User: An arginine stands beside a tyrosine in one loop of my target, the HMA domain-containing protein from Prolixibacter. How do mutations in an antibody Fv affect binding around it?

Target: MTFTVKYKTNINCNGCIAAVTPSLNGSDAIEKWEVDINNPEKILTVELKDNNPELVKELVQKAGYRIEEL

Starting Fv: VH: EVQLVESGGGLVQPGGSLRLSCAASGFTDDFYTVHWVRQAPGKGLEWVASIKAYIDESYYADSVKGRFTISADTSKNTAYLQMNSLRAEDTAVYYCARDVNDDDDPPHFAFDYWGQGTLVTVSS VL: DIQMTQSPSSLSASVGDRVTITCRASQDTYGFLAWYQQKPGKAPKLLIYSSDTLESGVPSRFSGSRSGTDFTLTISSLQPEDFATYYCQQIDFLTMVWTFGQGTKVEIK

Predicted complex (target, then binder):
Amino acid sequence: MTFTVKYKTNINCNGCIAAVTPSLNGSDAIEKWEVDINNPEKILTVELKDNNPELVKELVQKAGYRIEEL
Amino acid sequence: EVQLVESGGGLVQPGGSLRLSCAASGFTDDFYTVHWVRQAPGKGLEWVASIKAYIDESYYADSVKGRFTISADTSKNTAYLQMNSLRAEDTAVYYCARDVNDDDDPPHFAFDYWGQGTLVTVSS
Amino acid sequence: DIQMTQSPSSLSASVGDRVTITCRASQDTYGFLAWYQQKPGKAPKLLIYSSDTLESGVPSRFSGSRSGTDFTLTISSLQPEDFATYYCQQIDFLTMVWTFGQGTKVEIK
């Protein structure tokens, strides 16, 4: 069972994606993730193993980016 | 209009302690990173420590790990550098610095704002 | 840890000269490299971030470029106020450790 959560972020470029990648890819709780940098809100979509959307916020903020659950 | 003002520098004997402060004005939330950078007389810039105030996470250069502690009091818009077990090689001007990170202006991973520095002299 | 090699350590130049300073990173910085100017007795000033983007208020004679892990700061026509020391800087995203280059002092000839 997976949980899909969407977030507004300020991850707005390919280099920005590279910067968050170690944090997001280092978590076993995340099945997959992607960022739509062409969307004005820079939508991050995450599929989680458990319903724990605050974990994603912590991981993104650790990489230095802003994030807000939609 | 962010302004950063360092204070707390001075003369101290080896093995002593000092606490530096970095007072900021113009902050409206706690989503910021504060950095300490030092420069020994006639030498280059050396990063010392950083704190991400919004998640209370701190990072240190190997040269200061275990001796220095960075902290932040977001209610006062102030960061601190507690320096213990000071050595002669810690003699430097200490700058605080801050990055930019807004909804429309993501991190540059650069130090956009700097204070003017405070001198720490460690001498017998 | 990412190691930075900045060159030259110093140079002498005349007003109007084109000046080039380089930094080489030991690992990919994903284009996140900054350049700073520092004059004696003053705090450093950010000139360029993300390899090639000028900070607000920085004159257009300053430019930055990237080729892989090699980064260049160029001053197209040196002015009297540009005699200073220049530093590059980057971050290791695995460790969150910041590194400055050792600096390049630009002196009047």

Expert: Every structure and effect here is a computed prediction, with no experiment to confirm it. Numbering runs sequentially along each chain, without an antibody scheme. The target site includes loop residues Asn10, Asn12, Tyr65 and Arg66, and helical residues Gly15, Cys16, Ala18, Ala19, Pro22, Gln61 and Lys62. Each design is compared with the parent sequence, the best so far.

User: Is heavy-chain F31Y with light-chain Y30H and F32P neutral for binding?

Expert: Yes, it is predicted to be neutral, so the parent stays. In CDR-H1, Phe31 lies against target Gln61, Tyr65 and Arg66, whereas Tyr31 hydrogen-bonds to Gln61 and keeps Arg66. In CDR-L1, His30 only grazes target Ala18, and Pro32 gives up Gly15 and Cys16. Heavy-chain Pro106 picks up Cys16, so gains may offset losses.

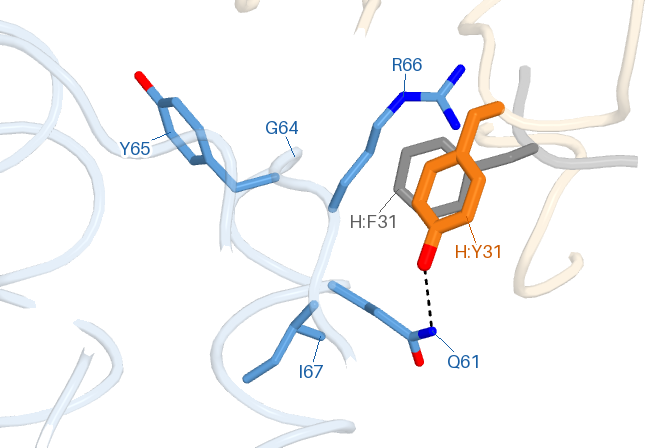
Heavy-chain F31Y near target Gln61, Tyr65 and Arg66, with the old side chain gray, the new one orange and the target blue. Here and below, any dashes link polar atoms that lie close in one sampled model; the discussion ignores those that don't recur across predictions.

User: Suppose heavy-chain P106D is introduced. What happens to binding?

Expert: Little change is expected. Pro106 in CDR-H3 rests on target Asn10, Asn12 and Tyr65. Aspartate trades that for a hydrogen bond to Asn12, while heavy-chain Asn101 and Asp102 lose their bonds to Asn10. The exchange appears to break even.

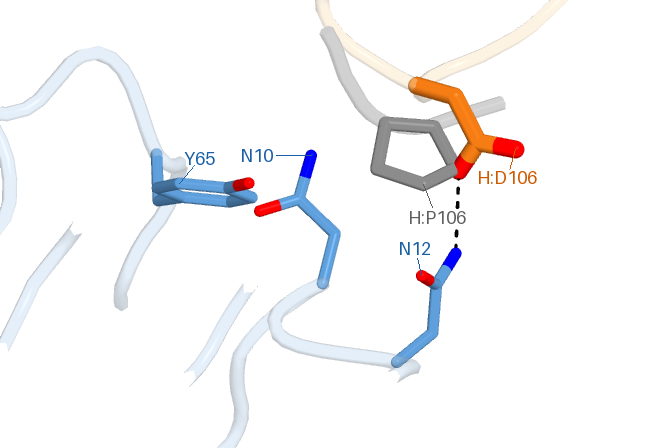
Heavy-chain P106D with target Asn10, Asn12 and Tyr65.

User: Is binding lower or higher after heavy-chain F31L, E57D and P107Y?

Expert: Much lower, by prediction. The original residues touch target Gln61, Tyr65 and Arg66 from position 31, Lys62 from 57 in CDR-H2, and Tyr65 from 107 in CDR-H3. The mutant cannot be placed reliably, and no single mutation can be blamed.

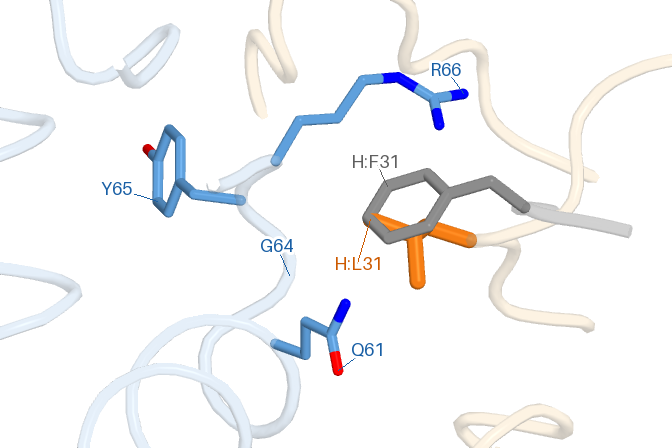
Heavy-chain F31L with target Gln61, Tyr65 and Arg66.

User: Briefly, what is the expected effect of light-chain F93D?

Expert: It is expected to diminish binding sharply. Phe93 in CDR-L3 covers target Ala19, and with aspartate no dependable complex emerges. A carboxylate probably pays heavily for shedding water beside a methyl group that offers no polar partner.

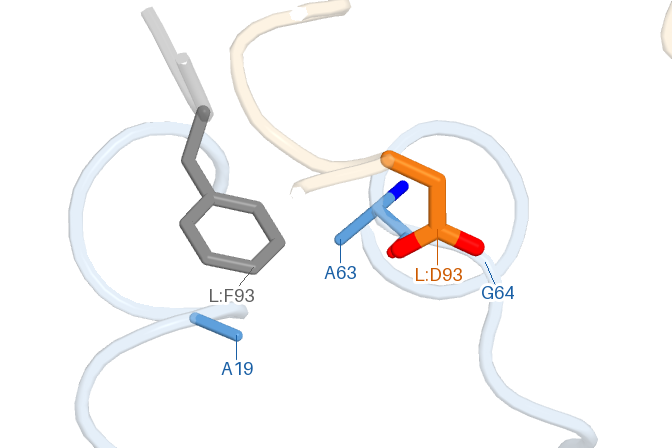
Light-chain F93D, laid onto the parent's pose, near target Ala19, Ala63 and Gly64.

User: How does binding shift, if at all, with heavy-chain P106G?

Expert: Predicted binding shifts upward, and this becomes the parent sequence. Glycine only brushes target Asn10 and Asn12, and heavy-chain Phe109 leaves Ala19. However, heavy-chain Asp103 gains a salt bridge to target Arg66, and the Asp104 backbone bonds to Asn12. A more flexible loop may let these neighbours settle into place.

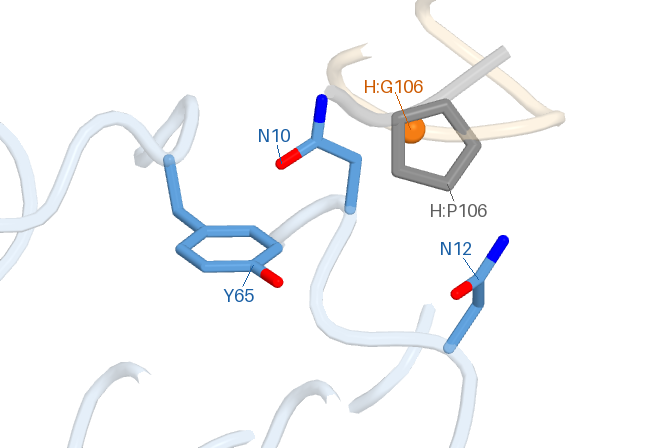
Heavy-chain P106G with target Asn10, Asn12 and Tyr65.

User: Rate heavy-chain K52L as a modification to binding.

Expert: Very harmful, according to the prediction. Lys52 in CDR-H2 lies against target Lys62, and the leucine design has no trustworthy binding geometry. Leucine could in principle supply similar nonpolar contact, so the contacts leave the loss unexplained.

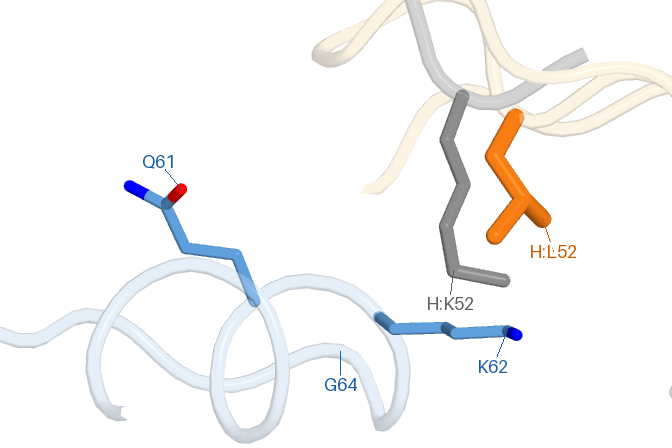
Heavy-chain K52L with target Gln61, Lys62 and Gly64.

User: Is heavy-chain D29I a neutral change?

Expert: No, it is predicted to be strongly detrimental. Asp29 in CDR-H1 forms a salt bridge with target Arg66, while isoleucine makes no lasting contact. Heavy-chain Phe31 also slips off Tyr65 and Arg66, and new CDR-H3 contacts do not compensate. The charge pair probably anchors this loop.

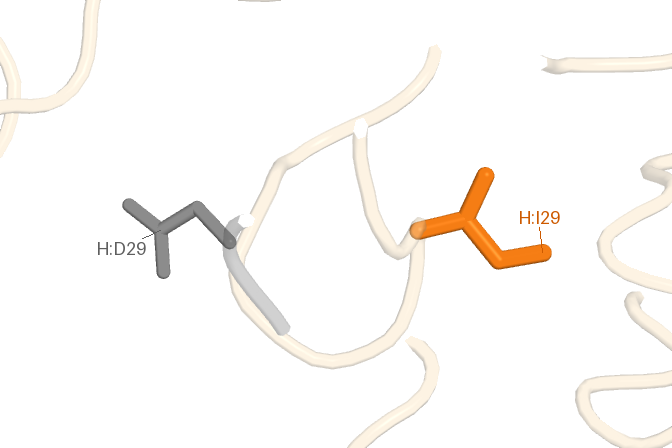
Heavy-chain D29I, with the old binder laid onto the new pose and no target residue close enough to draw.

User: Suppose we make heavy-chain D102E. What happens?

Expert: Probably very little, the prediction says. This CDR-H3 residue bonds to target Asn10 through its backbone, which glutamate does equally well.

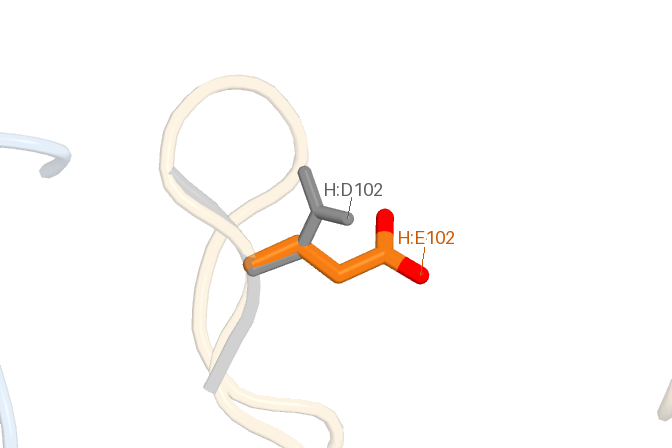
Heavy-chain D102E, with no target residue close enough to draw.

User: Is binding lower or higher after light-chain F93A?

Expert: Neither; it is modelled as essentially the same, and Phe93 stays. Alanine still touches target Ala19, though heavy-chain Lys52 loses contact with Lys62. The ring seems dispensable, which suggests that aspartate's problem here is its charge rather than its smaller size.

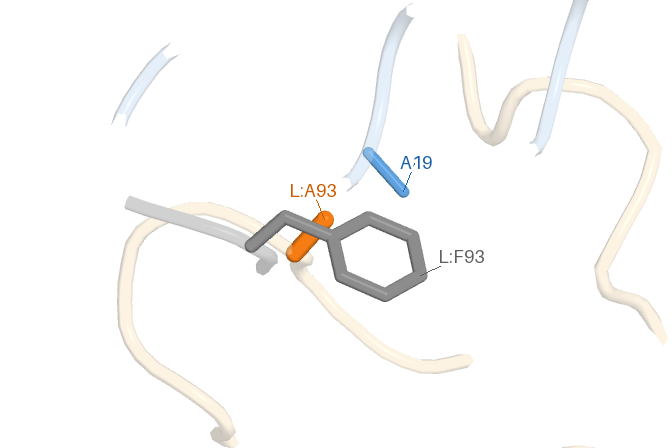
Light-chain F93A with target Ala19.

User: In short, what should I expect from heavy-chain D105E?

Expert: It is expected to enhance binding, and it is carried forward. Both residues bond to target Asn12 through the CDR-H3 backbone, so the contacts do not reveal why the longer side chain helps.

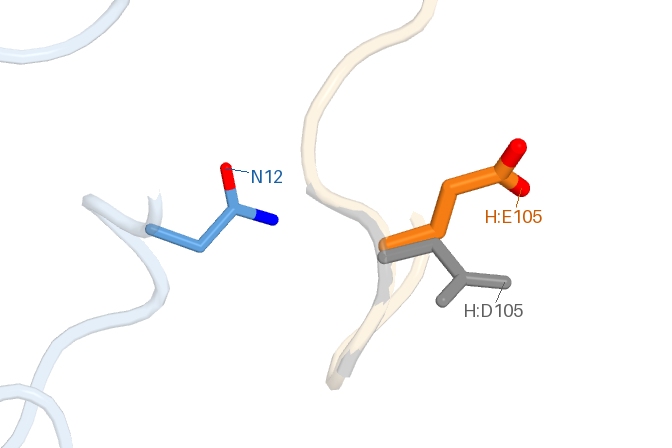
Heavy-chain D105E with target Asn12.

User: Does binding shift with light-chain Y30H alone?

Expert: It doesn't shift in the prediction, so Tyr30 remains. Tyrosine spans target Gly15 and Ala18, while histidine keeps only Ala18. A smaller ring apparently suffices against this helix.

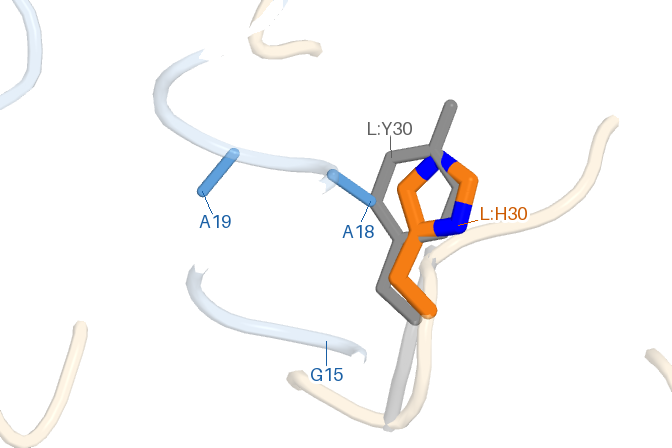
Light-chain Y30H with target Gly15, Ala18 and Ala19.

User: Rate heavy-chain K52L, D102P and G106P together.

Expert: Harmful, as predicted. Leu52 still meets target Lys62, so leucine can fit there, and Pro102 keeps the backbone bond to Asn10. Pro106 presses on Asn12 and Cys16, while the heavy-chain Glu105 backbone switches from Asn12 to Asn10. Both K52L and the return to Pro106 are suspects given the earlier designs, but their shares cannot be separated.

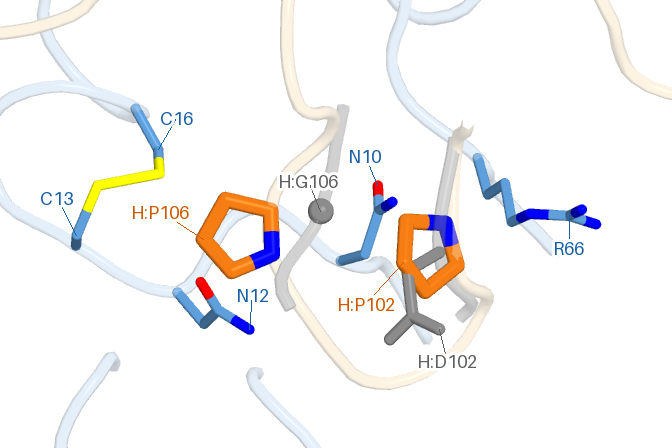
Heavy-chain G106P and D102P with target Asn10, Asn12, Cys16 and Arg66.

User: Is heavy-chain N101P neutral?

Expert: No, the predicted loss is large. Asn101 in CDR-H3 hydrogen-bonds to target Asn10 and the Gly64 backbone, and its own backbone bonds to Arg66. Proline has neither a side-chain amide nor a backbone NH, and merely skims Gly64. Losing that network probably outweighs the contacts gained elsewhere.

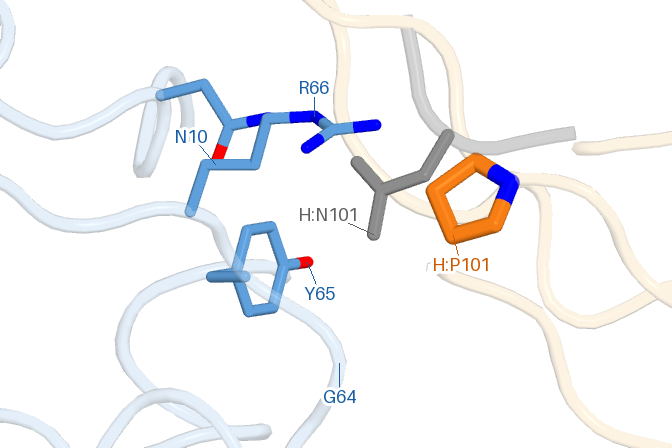
Heavy-chain N101P with target Asn10, Gly64, Tyr65 and Arg66.

User: Suppose heavy-chain E57W and D103E are combined with light-chain L94S. What happens?

Expert: Binding is predicted to improve, making this the parent sequence. Trp57 stays against target Lys62 and Glu103 against Arg66, though both salt bridges disappear. In CDR-L3, Ser94 sits more closely on target Pro22 than leucine does, and heavy-chain Asn101 adds a hydrogen bond to Arg66. Tryptophan may suit the lysine's hydrocarbon stem, but the credit belongs to the set.

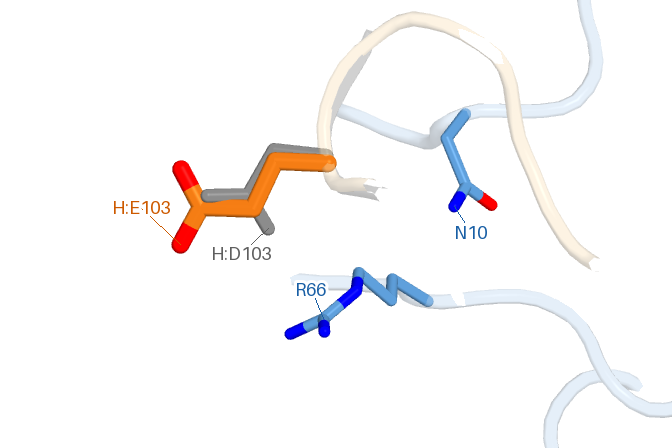
Heavy-chain D103E with target Asn10 and Arg66.

User: Is binding lower or higher after heavy-chain E103R?

Expert: Neither, by prediction, so Glu103 stays. Arginine keeps the contact with target Arg66 despite bringing like charges close. In this parent, charge at 103 seems to matter little.

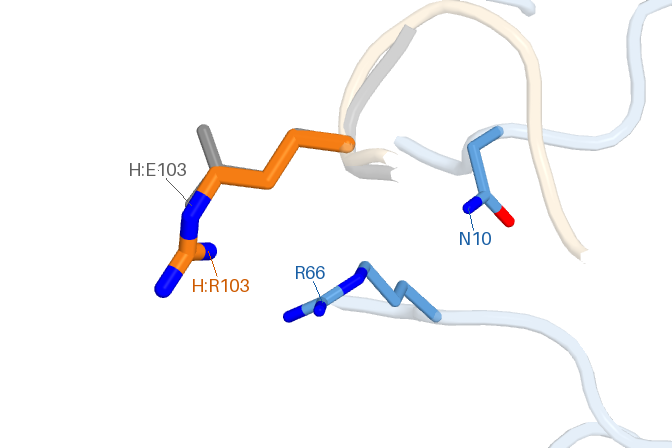
Heavy-chain E103R with target Asn10 and Arg66.

User: Which design is best overall?

Expert: The one carrying heavy-chain E57W, D103E, D105E and P106G with light-chain L94S. It is predicted to bind far better than the start, with a confidently modelled interface.

Final Fv: VH: EVQLVESGGGLVQPGGSLRLSCAASGFTDDFYTVHWVRQAPGKGLEWVASIKAYIDWSYYADSVKGRFTISADTSKNTAYLQMNSLRAEDTAVYYCARDVNDEDEGPHFAFDYWGQGTLVTVSS VL: DIQMTQSPSSLSASVGDRVTITCRASQDTYGFLAWYQQKPGKAPKLLIYSSDTLESGVPSRFSGSRSGTDFTLTISSLQPEDFATYYCQQIDFSTMVWTFGQGTKVEIK

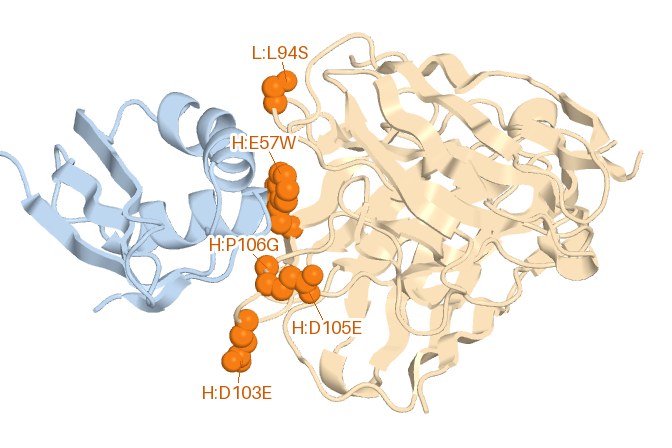
The final complex, with the target pale blue, the binder pale orange and side chains that differ from the start as orange spheres.

User: What does this target want from a binder?

Expert: The predictions favor an acidic residue at heavy-chain 29 to pair with target Arg66, and asparagine at heavy-chain 101 to link Asn10, Gly64 and Arg66. They favor glycine at heavy-chain 106 and glutamate at 105, in a loop whose backbone bonds to target Asn10 and Asn12.

Around target Gln61, Lys62 and Tyr65, the best design keeps heavy-chain Phe31, Lys52, Tyr54, Ile55, Pro107 and Phe109, most of them never tested alone. Heavy-chain Trp57 and Glu103 with light-chain Ser94 are favored as a group. Target Ala19 appears to want a nonpolar partner at light-chain 93, large or small, while light-chain 30 and heavy-chain 102 and 103 tolerate some variation.

The predictions argue against aspartate at light-chain 93, leucine at heavy-chain 52, and any mutation that removes the Asp29 salt bridge or the Asn101 hydrogen bonds.